# Reading a Binder Interface Against TusC, One Substitution Pair at a Time

The target is TusC, a subunit of the sulfurtransferase complex, from Gilvimarinus.

Target sequence: MRDILCISRHSPQSGLLAKEALDTVLAGATFDQSISLLLMDEGVWQACAPLGTELSAFKDLSKNLNVLALYGVDTIYIHANSLKARGLNAHELSSGNTTLLDQADTQALMRDHQHIFSF

Starting binder, the first template: MSRREEAKRFMKAALKNGSDPEELKRYADRVESGSFNFLLFIYEQYRDKEISKKKFKDAVKFLVVRLLKIEDDDDDISEEDVDLLLDQ

Predicted starting complex, target first:
């Protein structure tokens, strides 16, 4: 078994990369891969409540993030500095199973995974 | 060429017996996507006998079906539809 980290860096509104990253994590989790998801940069918006006219795009992605727990991905990692840079804080996260990581813990997460895929 | 067409070609190449790693890498390189690089990583586990052929085929089918739904905005594409494409 190989440890896989997927890093998702894009908002739901900026194209298809956010959904592609989520689908990859779902595929890994469904088929017995040890896989984790880290949201950073603009990707932290994926875990937040809807903020505008693109409500359906956020709702669809949020539903998929919540499904990860059913497939054994117990938590979604969130880069705390990315939240702070965007004026967001922990109570604005809409996904139920998140873990905030400071910079040191984010670096440790990256070091602890043998394979990293950035989206 | 659309991501749907590249996904179909990758799926067909990945599921045929005796798959050519260079062919799979060419599809992954053309799409330049994390999903295709992940599929190549899963193929390598199958090649190295770390996962079964069935599990590899199911993982490829699962992800390609989801990619096809994104690319075509078509909610009606199913794993059964992908199975039919593979049987042609």
């Amino acid at each position: 078994m190989r440890d896989i980290l997927c890093i998702s860096r894009h908002s739901p509104q900026s194209g298809l990369l956010a959904k592609e990253a989520l689908d990859t994590v779902l595929a890994g989790a469904t088929f017995d891969q040890s896989i984790s998801l880290l949201l950073m940069d603009e990707g932290v918006w994926q875990a937040c409540a809807p903020l505008g006219t693109e409500l359906s795009a956020f709702k669809d992605l949020s539903k998929n993030l919540n499904v990860l727990a059913l497939y054994g991905v117990d938590t979604i990692y969130i880069h705390a500095n990315s939240l702070k840079a965007r004026g967001l804080n922990a109570h604005e996260l809409s996904s139920g199973n998140t873990t905030l990581l400071d910079q040191a813990d984010t670096q440790a997460l990256m070091r602890d995974h043998q394979h990293i895929f950035s989206f | 060429m659309s991501r749907r067409e590249e996904a179909k070609r990758f799926m067909k190449a990945a599921l045929k017996n005796g798959s050519d790693p260079e062919e799979l890498k060419r599809y992954a390189d053309r799409v330049e996507s994390g999903s295709f690089n992940f599929l190549l990583f899963i193929y390598e586990q199958y090649r190295d006998k770390e996962i079964s052929k069935k599990k590899f085929k199911d993982a490829v089918k699962f992800l390609v079906v989801r990619l096809l739904k994104i690319e075509d905005d078509d909610d009606d594409i199913s794993e059964e539809d992908v199975d039919l494409l593979l049987d042609q």

Structures and outcomes alike are computed: a prediction model judges each interface, and no experiment has confirmed any of it.

## 1. R3F and E50D

Q: What happens when the binder takes R3F in helix 1 and E50D in a loop?

A: Predicted binding is essentially unchanged, so the template stays as it is. In the template, binder Arg3 forms a salt bridge with target Glu20, and binder Glu50 forms one with target Arg2. Phe3 and Asp50 make no steady contact with the target, and binder Asp48 also loses its salt bridge with target Arg2. Since the prediction hardly moves, these charge pairs probably contribute little here.

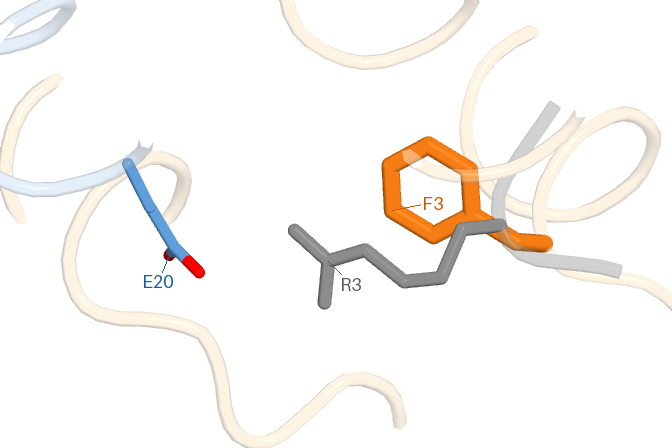
Close-up of R3F with target Glu20; the old side chain is gray, the new one orange and the target blue. Only one of the repeated predictions is pictured each time, with dashes for its possible hydrogen bonds; the description keeps to bonds found in a majority of the models.

## 2. E50V and R66E

Q: How does the template respond to E50V in the loop together with R66E in helix 4?

A: The candidate is less likely to bind, by the model, and the template is kept. Binder Arg66 packs against target Asp23 and forms a salt bridge with it, while Glu50 pairs with target Arg2. With both substitutions in place, the model no longer settles on a reliable arrangement of the two chains. A likely contributor is charge: Glu66 would bring a negative group towards the negative Asp23. The share due to Val50 cannot be separated.

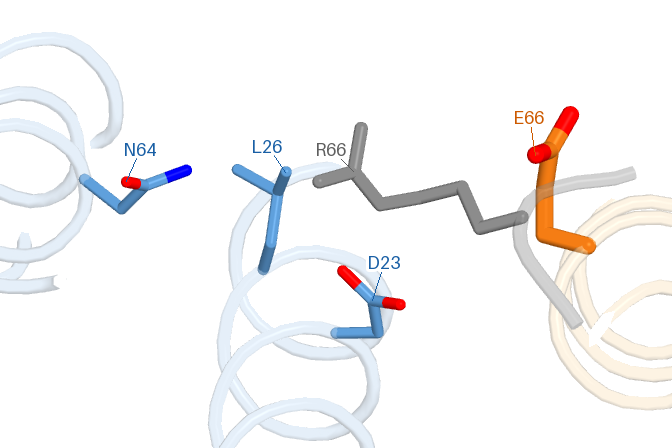
Close-up of R66E, with target Asp23, Leu26 and Asn64 drawn.

## 3. E50Y and A59I

Q: What do E50Y in the loop and A59I in helix 4 do together?

A: Predicted affinity increases by a large margin, and this candidate becomes the template, carrying Tyr50 and Ile59 forward. Binder Ala59 packs only on target Phe31; Ile59 packs on both Phe31 and Gln33. Tyr50 gives up the salt bridge with target Arg2 and finds no steady replacement. Nearby, binder Leu63 gains packing on target Thr24, though Phe38, Phe41 and Ile42 each lose a contact. The larger hydrophobic side chain at 59 plausibly helps by covering more of Phe31, but the pair was tested only together.

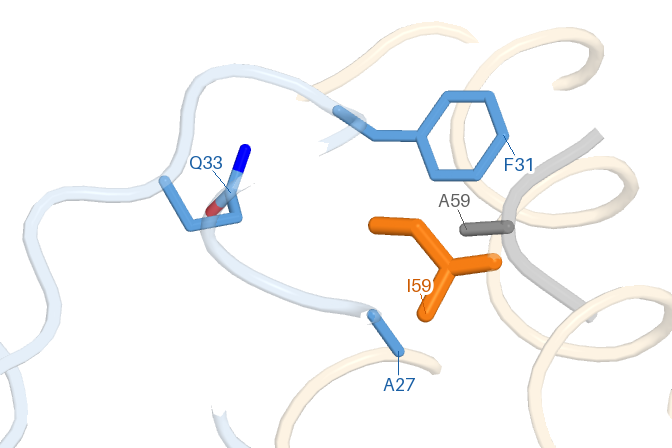
Close-up of A59I, with target Ala27, Phe31 and Gln33 drawn.

## 4. I42E and L63P

Q: Can the new template accept I42E in helix 3 and L63P in helix 4?

A: The combination is computed to be strongly unfavorable, and the template does not change. Binder Ile42 makes only slight contact with target Gln33, whereas binder Leu63 packs on target Asp23 and Thr24. For the candidate, the model offers no dependable placement. Proline tends to disrupt helices, so Pro63 may disturb the helix that carries much of the interface; Glu42 could also contribute.

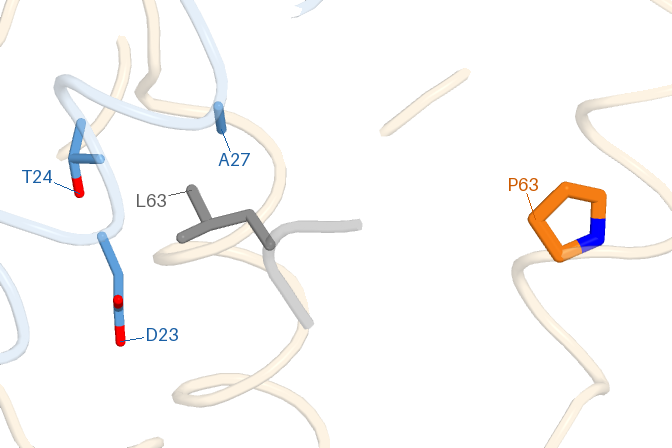
Close-up of L63P laid onto the earlier design's pose, with target Asp23, Thr24 and Ala27 drawn.

## 5. L63Y and L67N

Q: What if two helix 4 leucines are replaced, through L63Y and L67N?

A: Predicted binding is greatly reduced, leaving the template in place. Binder Leu63 packs on target Asp23 and Thr24, and binder Leu67 packs on target Glu20. Neither set of contacts can be read with confidence in the candidate, because its predicted pose is unreliable. Tyrosine is bulkier than leucine and asparagine is more polar, so either could upset the packing; the pair does not show which matters more.

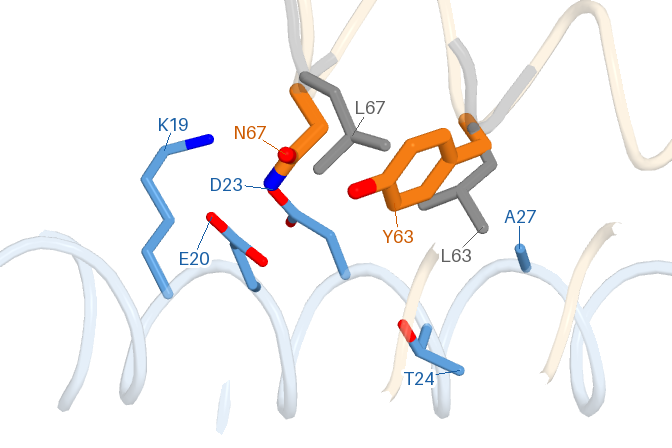
Close-up of L63Y and L67N, with target Lys19, Glu20, Asp23, Thr24 and Ala27 drawn.

## 6. S35A and F41L

Q: Within helix 3, what is the effect of S35A with F41L?

A: By the model, the candidate is about as likely to bind as the template, which is retained. Binder Ser35 hydrogen-bonds to target Glu20 and Thr24. Ala35 keeps a hydrogen bond to Glu20 through its backbone and packs on that residue, but the Thr24 bond goes. Leu41 still packs on target Ile4, His115 and Phe117, just as Phe41 does. Leucine is also hydrophobic, which may be why the swap is tolerated. Binder Ile42 and Gln45 gain contacts with target Gln33 and Asp3.

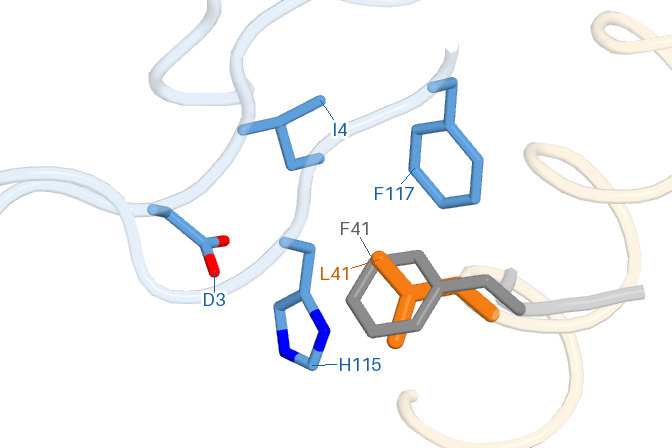
Close-up of F41L, with target Asp3, Ile4, His115 and Phe117 drawn.

## 7. D58M and I59F

Q: How do the neighboring helix 4 substitutions D58M and I59F fare?

A: Predicted affinity decreases sharply, and the template remains. Binder Asp58 packs on target Phe31, and Ile59 packs on Phe31 and Gln33. The model cannot place the altered binder reliably, so the new contacts are unknown. Both replacements are hydrophobic, which means that greasiness alone is not enough; the larger Phe59 may fit poorly where isoleucine is accommodated, though Met58 could equally be involved.

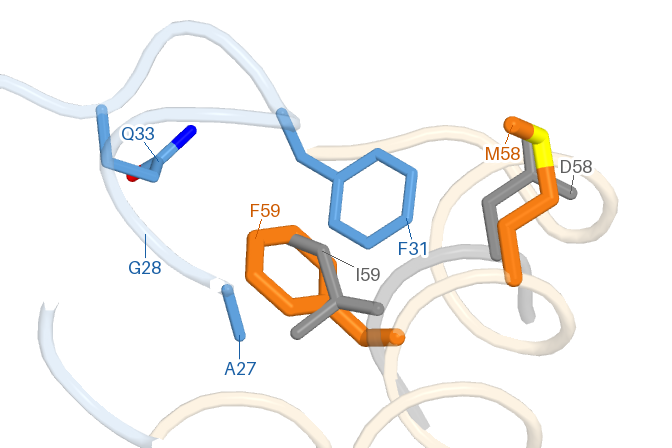
Close-up of I59F and D58M, with target Ala27, Gly28, Phe31 and Gln33 drawn.

## 8. F41V and F62Y

Q: What follows from F41V in helix 3 and F62Y in helix 4?

A: This candidate is computed to be unfavorable, so the template carries on. Val41 keeps target His115 and Phe117 but loses Ile4, consistent with its smaller side chain. Tyr62 packs on the same target residues as Phe62: Leu26, Ala27 and Phe31. Binder Phe38 and Ile42 even gain contacts, so the contact pattern only partly accounts for the drop.

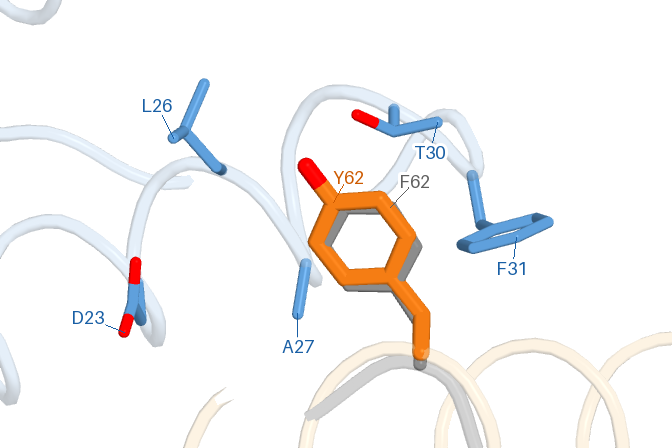
Close-up of F62Y, with target Asp23, Leu26, Ala27, Thr30 and Phe31 drawn.

## 9. F62W and R66W

Q: What is the result of placing two tryptophans in helix 4, F62W and R66W?

A: Predicted binding falls a long way, and the template is unchanged. Binder Phe62 packs on target Leu26, Ala27 and Phe31. Binder Arg66 pairs with target Asp23, despite sitting near the like-charged Lys19. No trustworthy pose emerges for the candidate. Trp66 has no positive charge to offer Asp23, a plausible part of the loss, while the extra bulk of Trp62 may also matter.

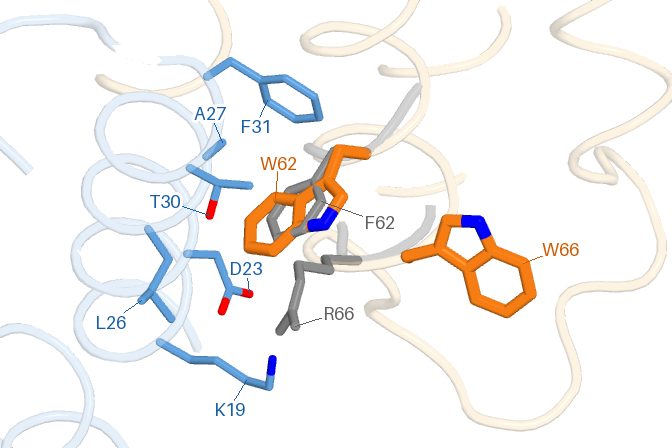
Close-up of F62W and R66W, with target Lys19, Asp23, Leu26, Ala27, Thr30 and Phe31 drawn.

## 10. V31L and G34A

Q: What do V31L in helix 2 and G34A at helix 3 change?

A: The candidate is far more likely to bind, by the model, and becomes the new template with Leu31 and Ala34. Binder Gly34 only grazes target Phe117, Ser118 and Phe119; Ala34 packs on Phe119. Position 31 has no steady target contact before or after. Binder Lys55 gains packing on target Phe31 and a salt bridge with Asp32, while Arg3 loses its salt bridge with Glu20. Alanine's small hydrophobic side chain may account for the new packing, but Leu31's contribution is not isolated.

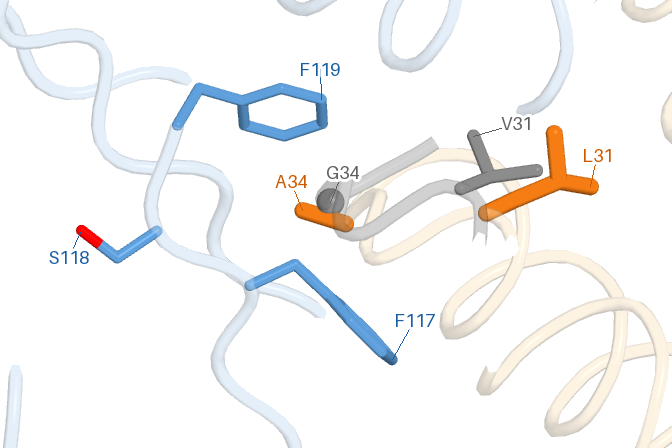
Close-up of G34A and V31L, with target Phe117, Ser118 and Phe119 drawn.

## 11. F38A and R66A

Q: How does the updated template take F38A in helix 3 and R66A in helix 4?

A: A large decrease in predicted affinity follows, and the template is kept. Binder Phe38 packs on target Ile4, Thr24 and Phe117, and Arg66 holds its salt bridge with target Asp23. After both side chains are cut back to alanine, the predicted complex is no longer reliable. The likely reason is lost hydrophobic bulk at 38, lost charge at 66, or both.

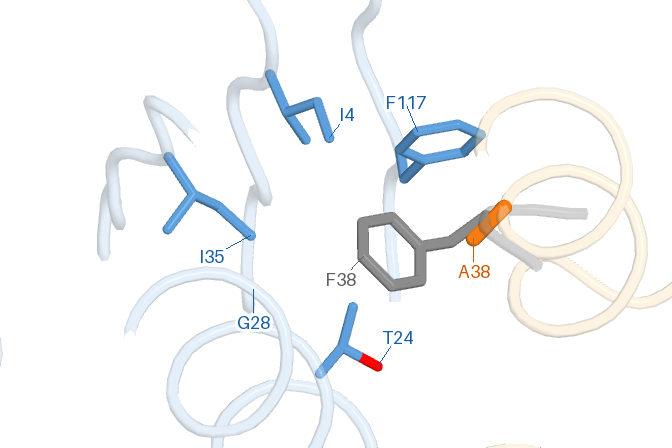
Close-up of F38A, with target Ile4, Thr24, Gly28, Ile35 and Phe117 drawn.

## 12. L63M and L67K

Q: What happens with L63M and L67K, both in helix 4?

A: The model computes this pair to be highly unfavorable, and the template stands. Met63 keeps the packing of Leu63 on target Thr24 and Ala27 but loses Asp23. Lys67 exchanges leucine's packing on target Glu20 for a salt bridge with it. Elsewhere, binder Ser35 loses its hydrogen bond to Thr24 and Asn37 its packing on Phe117. A well-matched charge pair evidently does not rescue the combination.

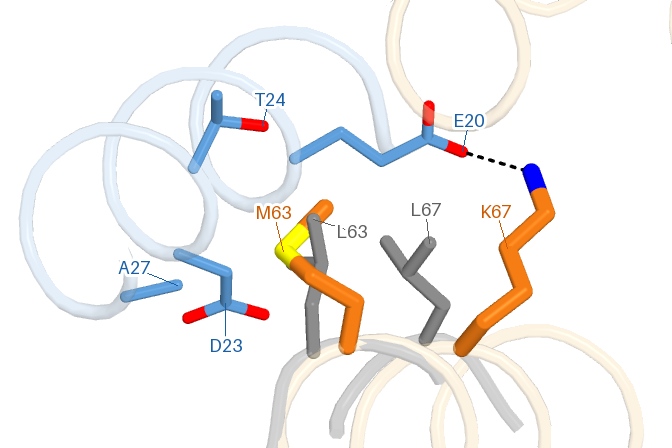
Close-up of L63M and L67K, with target Glu20, Asp23, Thr24 and Ala27 drawn.

## 13. L63M and D73E

Q: What if L63M is instead paired with D73E, in a loop?

A: Predicted binding is again much reduced, with no change to the template. Met63 once more loses target Asp23 while keeping Thr24 and Ala27. Residue 73 has no steady target contact in either form, and its negative charge is preserved, so suspicion falls on Met63. Binder Ser35 loses its bond to Thr24, and Ile59 its packing on Gln33. These losses look modest beside the size of the drop.

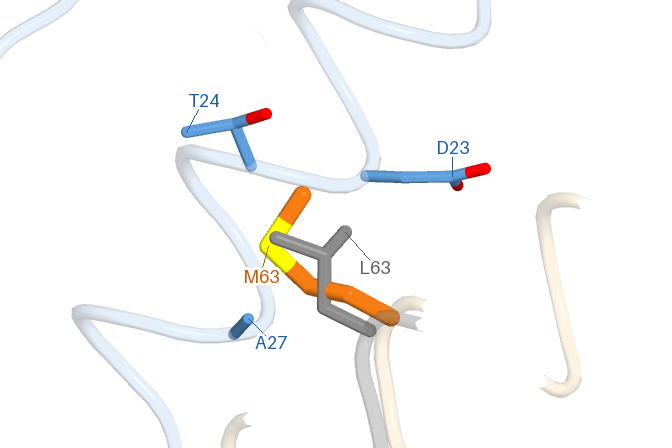
Close-up of L63M, with target Asp23, Thr24 and Ala27 drawn.

## 14. F38R and F41L

Q: Can helix 3 carry F38R alongside F41L?

A: The candidate is much less likely to bind, by the model, and the template persists. Binder Phe38 packs on target Ile4, Thr24 and Phe117; Phe41 packs on Ile4, His115 and Phe117. The candidate has no dependable pose. F41L is tolerated alongside S35A in an earlier template, so Arg38 is the likelier problem: it puts a charge where a hydrophobic side chain sits.

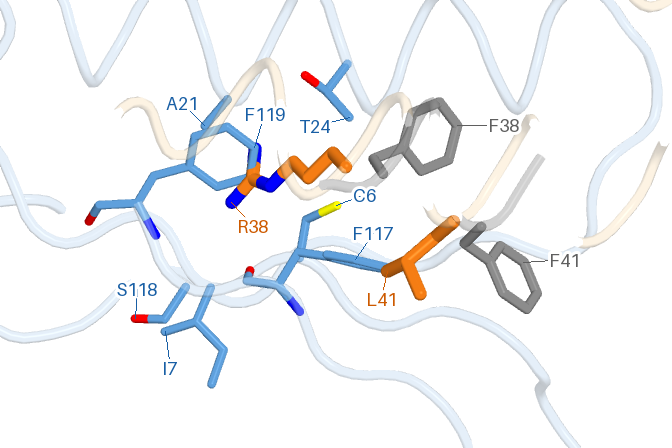
Close-up of F38R and F41L laid onto the earlier design's pose, with target Cys6, Ile7, Ala21, Thr24, Phe117, Ser118 and Phe119 drawn.

## 15. A34Y and F62Y

Q: What comes of A34Y in helix 3 with F62Y in helix 4?

A: Predicted affinity drops heavily, so the template is not replaced. Tyr34 keeps target Phe119 and adds Leu17, and Tyr62 retains Leu26, Ala27 and Phe31. The only listed loss nearby is binder Asn37's packing on target Phe117. These contacts do not explain so large a drop, though the bulk of Tyr34 may carry a cost they do not reveal.

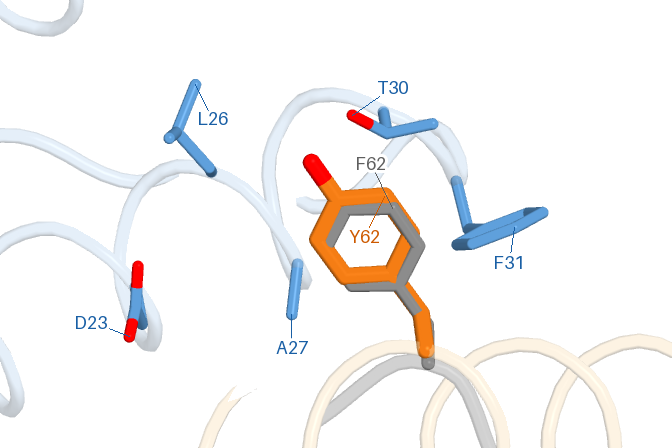
Close-up of F62Y, with target Asp23, Leu26, Ala27, Thr30 and Phe31 drawn.

## 16. F41L and F62L

Q: What is the effect of exchanging two phenylalanines for leucine, F41L and F62L?

A: Predicted binding is about level with the template, which is not replaced. Leu41 retains target Ile4, His115 and Phe117. Leu62 keeps Ala27 and Phe31, gives up Leu26 and gains Thr30, while binder Gln45 adds a hydrogen bond to target Asp3. Hydrophobic character therefore seems to matter more than an aromatic ring at these two positions.

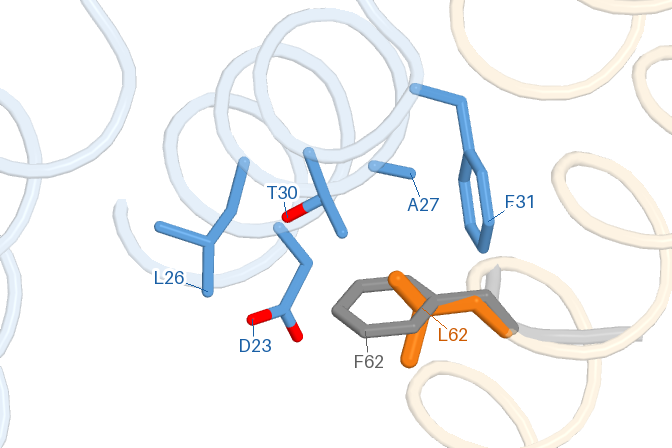
Close-up of F62L, with target Asp23, Leu26, Ala27, Thr30 and Phe31 drawn.

## The best design

The candidate from section 10 remains the overall best. It differs from the starting binder by V31L, G34A, E50Y and A59I, and its predicted binding is far better.

Final sequence: MSRREEAKRFMKAALKNGSDPEELKRYADRLESASFNFLLFIYEQYRDKYISKKKFKDIVKFLVVRLLKIEDDDDDISEEDVDLLLDQ

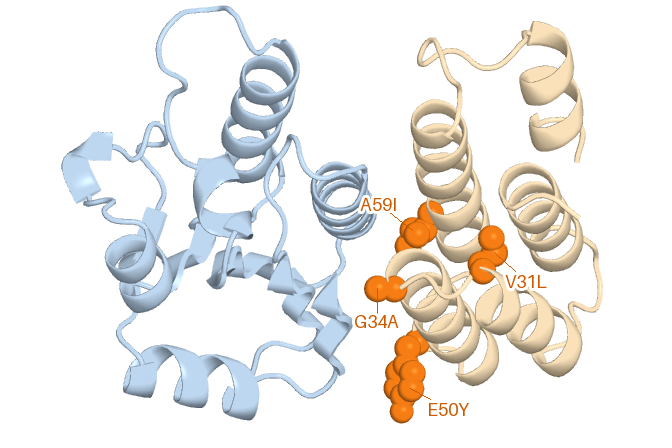
The whole final complex, target pale blue and binder pale orange, with the side chains that differ from the start as orange spheres.

## What this target wants from a binder

The predictions favor a hydrophobic core supported by selected polar contacts. In helix 4, Leu63 looks the most demanding: methionine, tyrosine and proline all appear in strongly reduced candidates. Position 62 suits phenylalanine or leucine against target Ala27 and Phe31; tyrosine and tryptophan appear only in reduced candidates, always with a partner change. Isoleucine is the favored choice at 59, facing Phe31 and Gln33.

In helix 3, Phe38 is best kept hydrophobic and large, since both alanine and arginine accompany large losses. Position 41 accepts phenylalanine or leucine, with valine doubtful. At 34, small alanine is favored over glycine or tyrosine, although its partner substitutions leave some uncertainty.

Arg66 suits the acidic target Asp23, and its replacement by glutamate, tryptophan or alanine always accompanies a loss. By contrast, the salt bridges from Arg3 and Glu50 appear dispensable. Leu67 is worth keeping for now, because its replacements were tested only beside changes at 63. The main things to avoid are charge at 38, proline at 63 and the assumption that more contacts or more bulk must mean stronger predicted binding.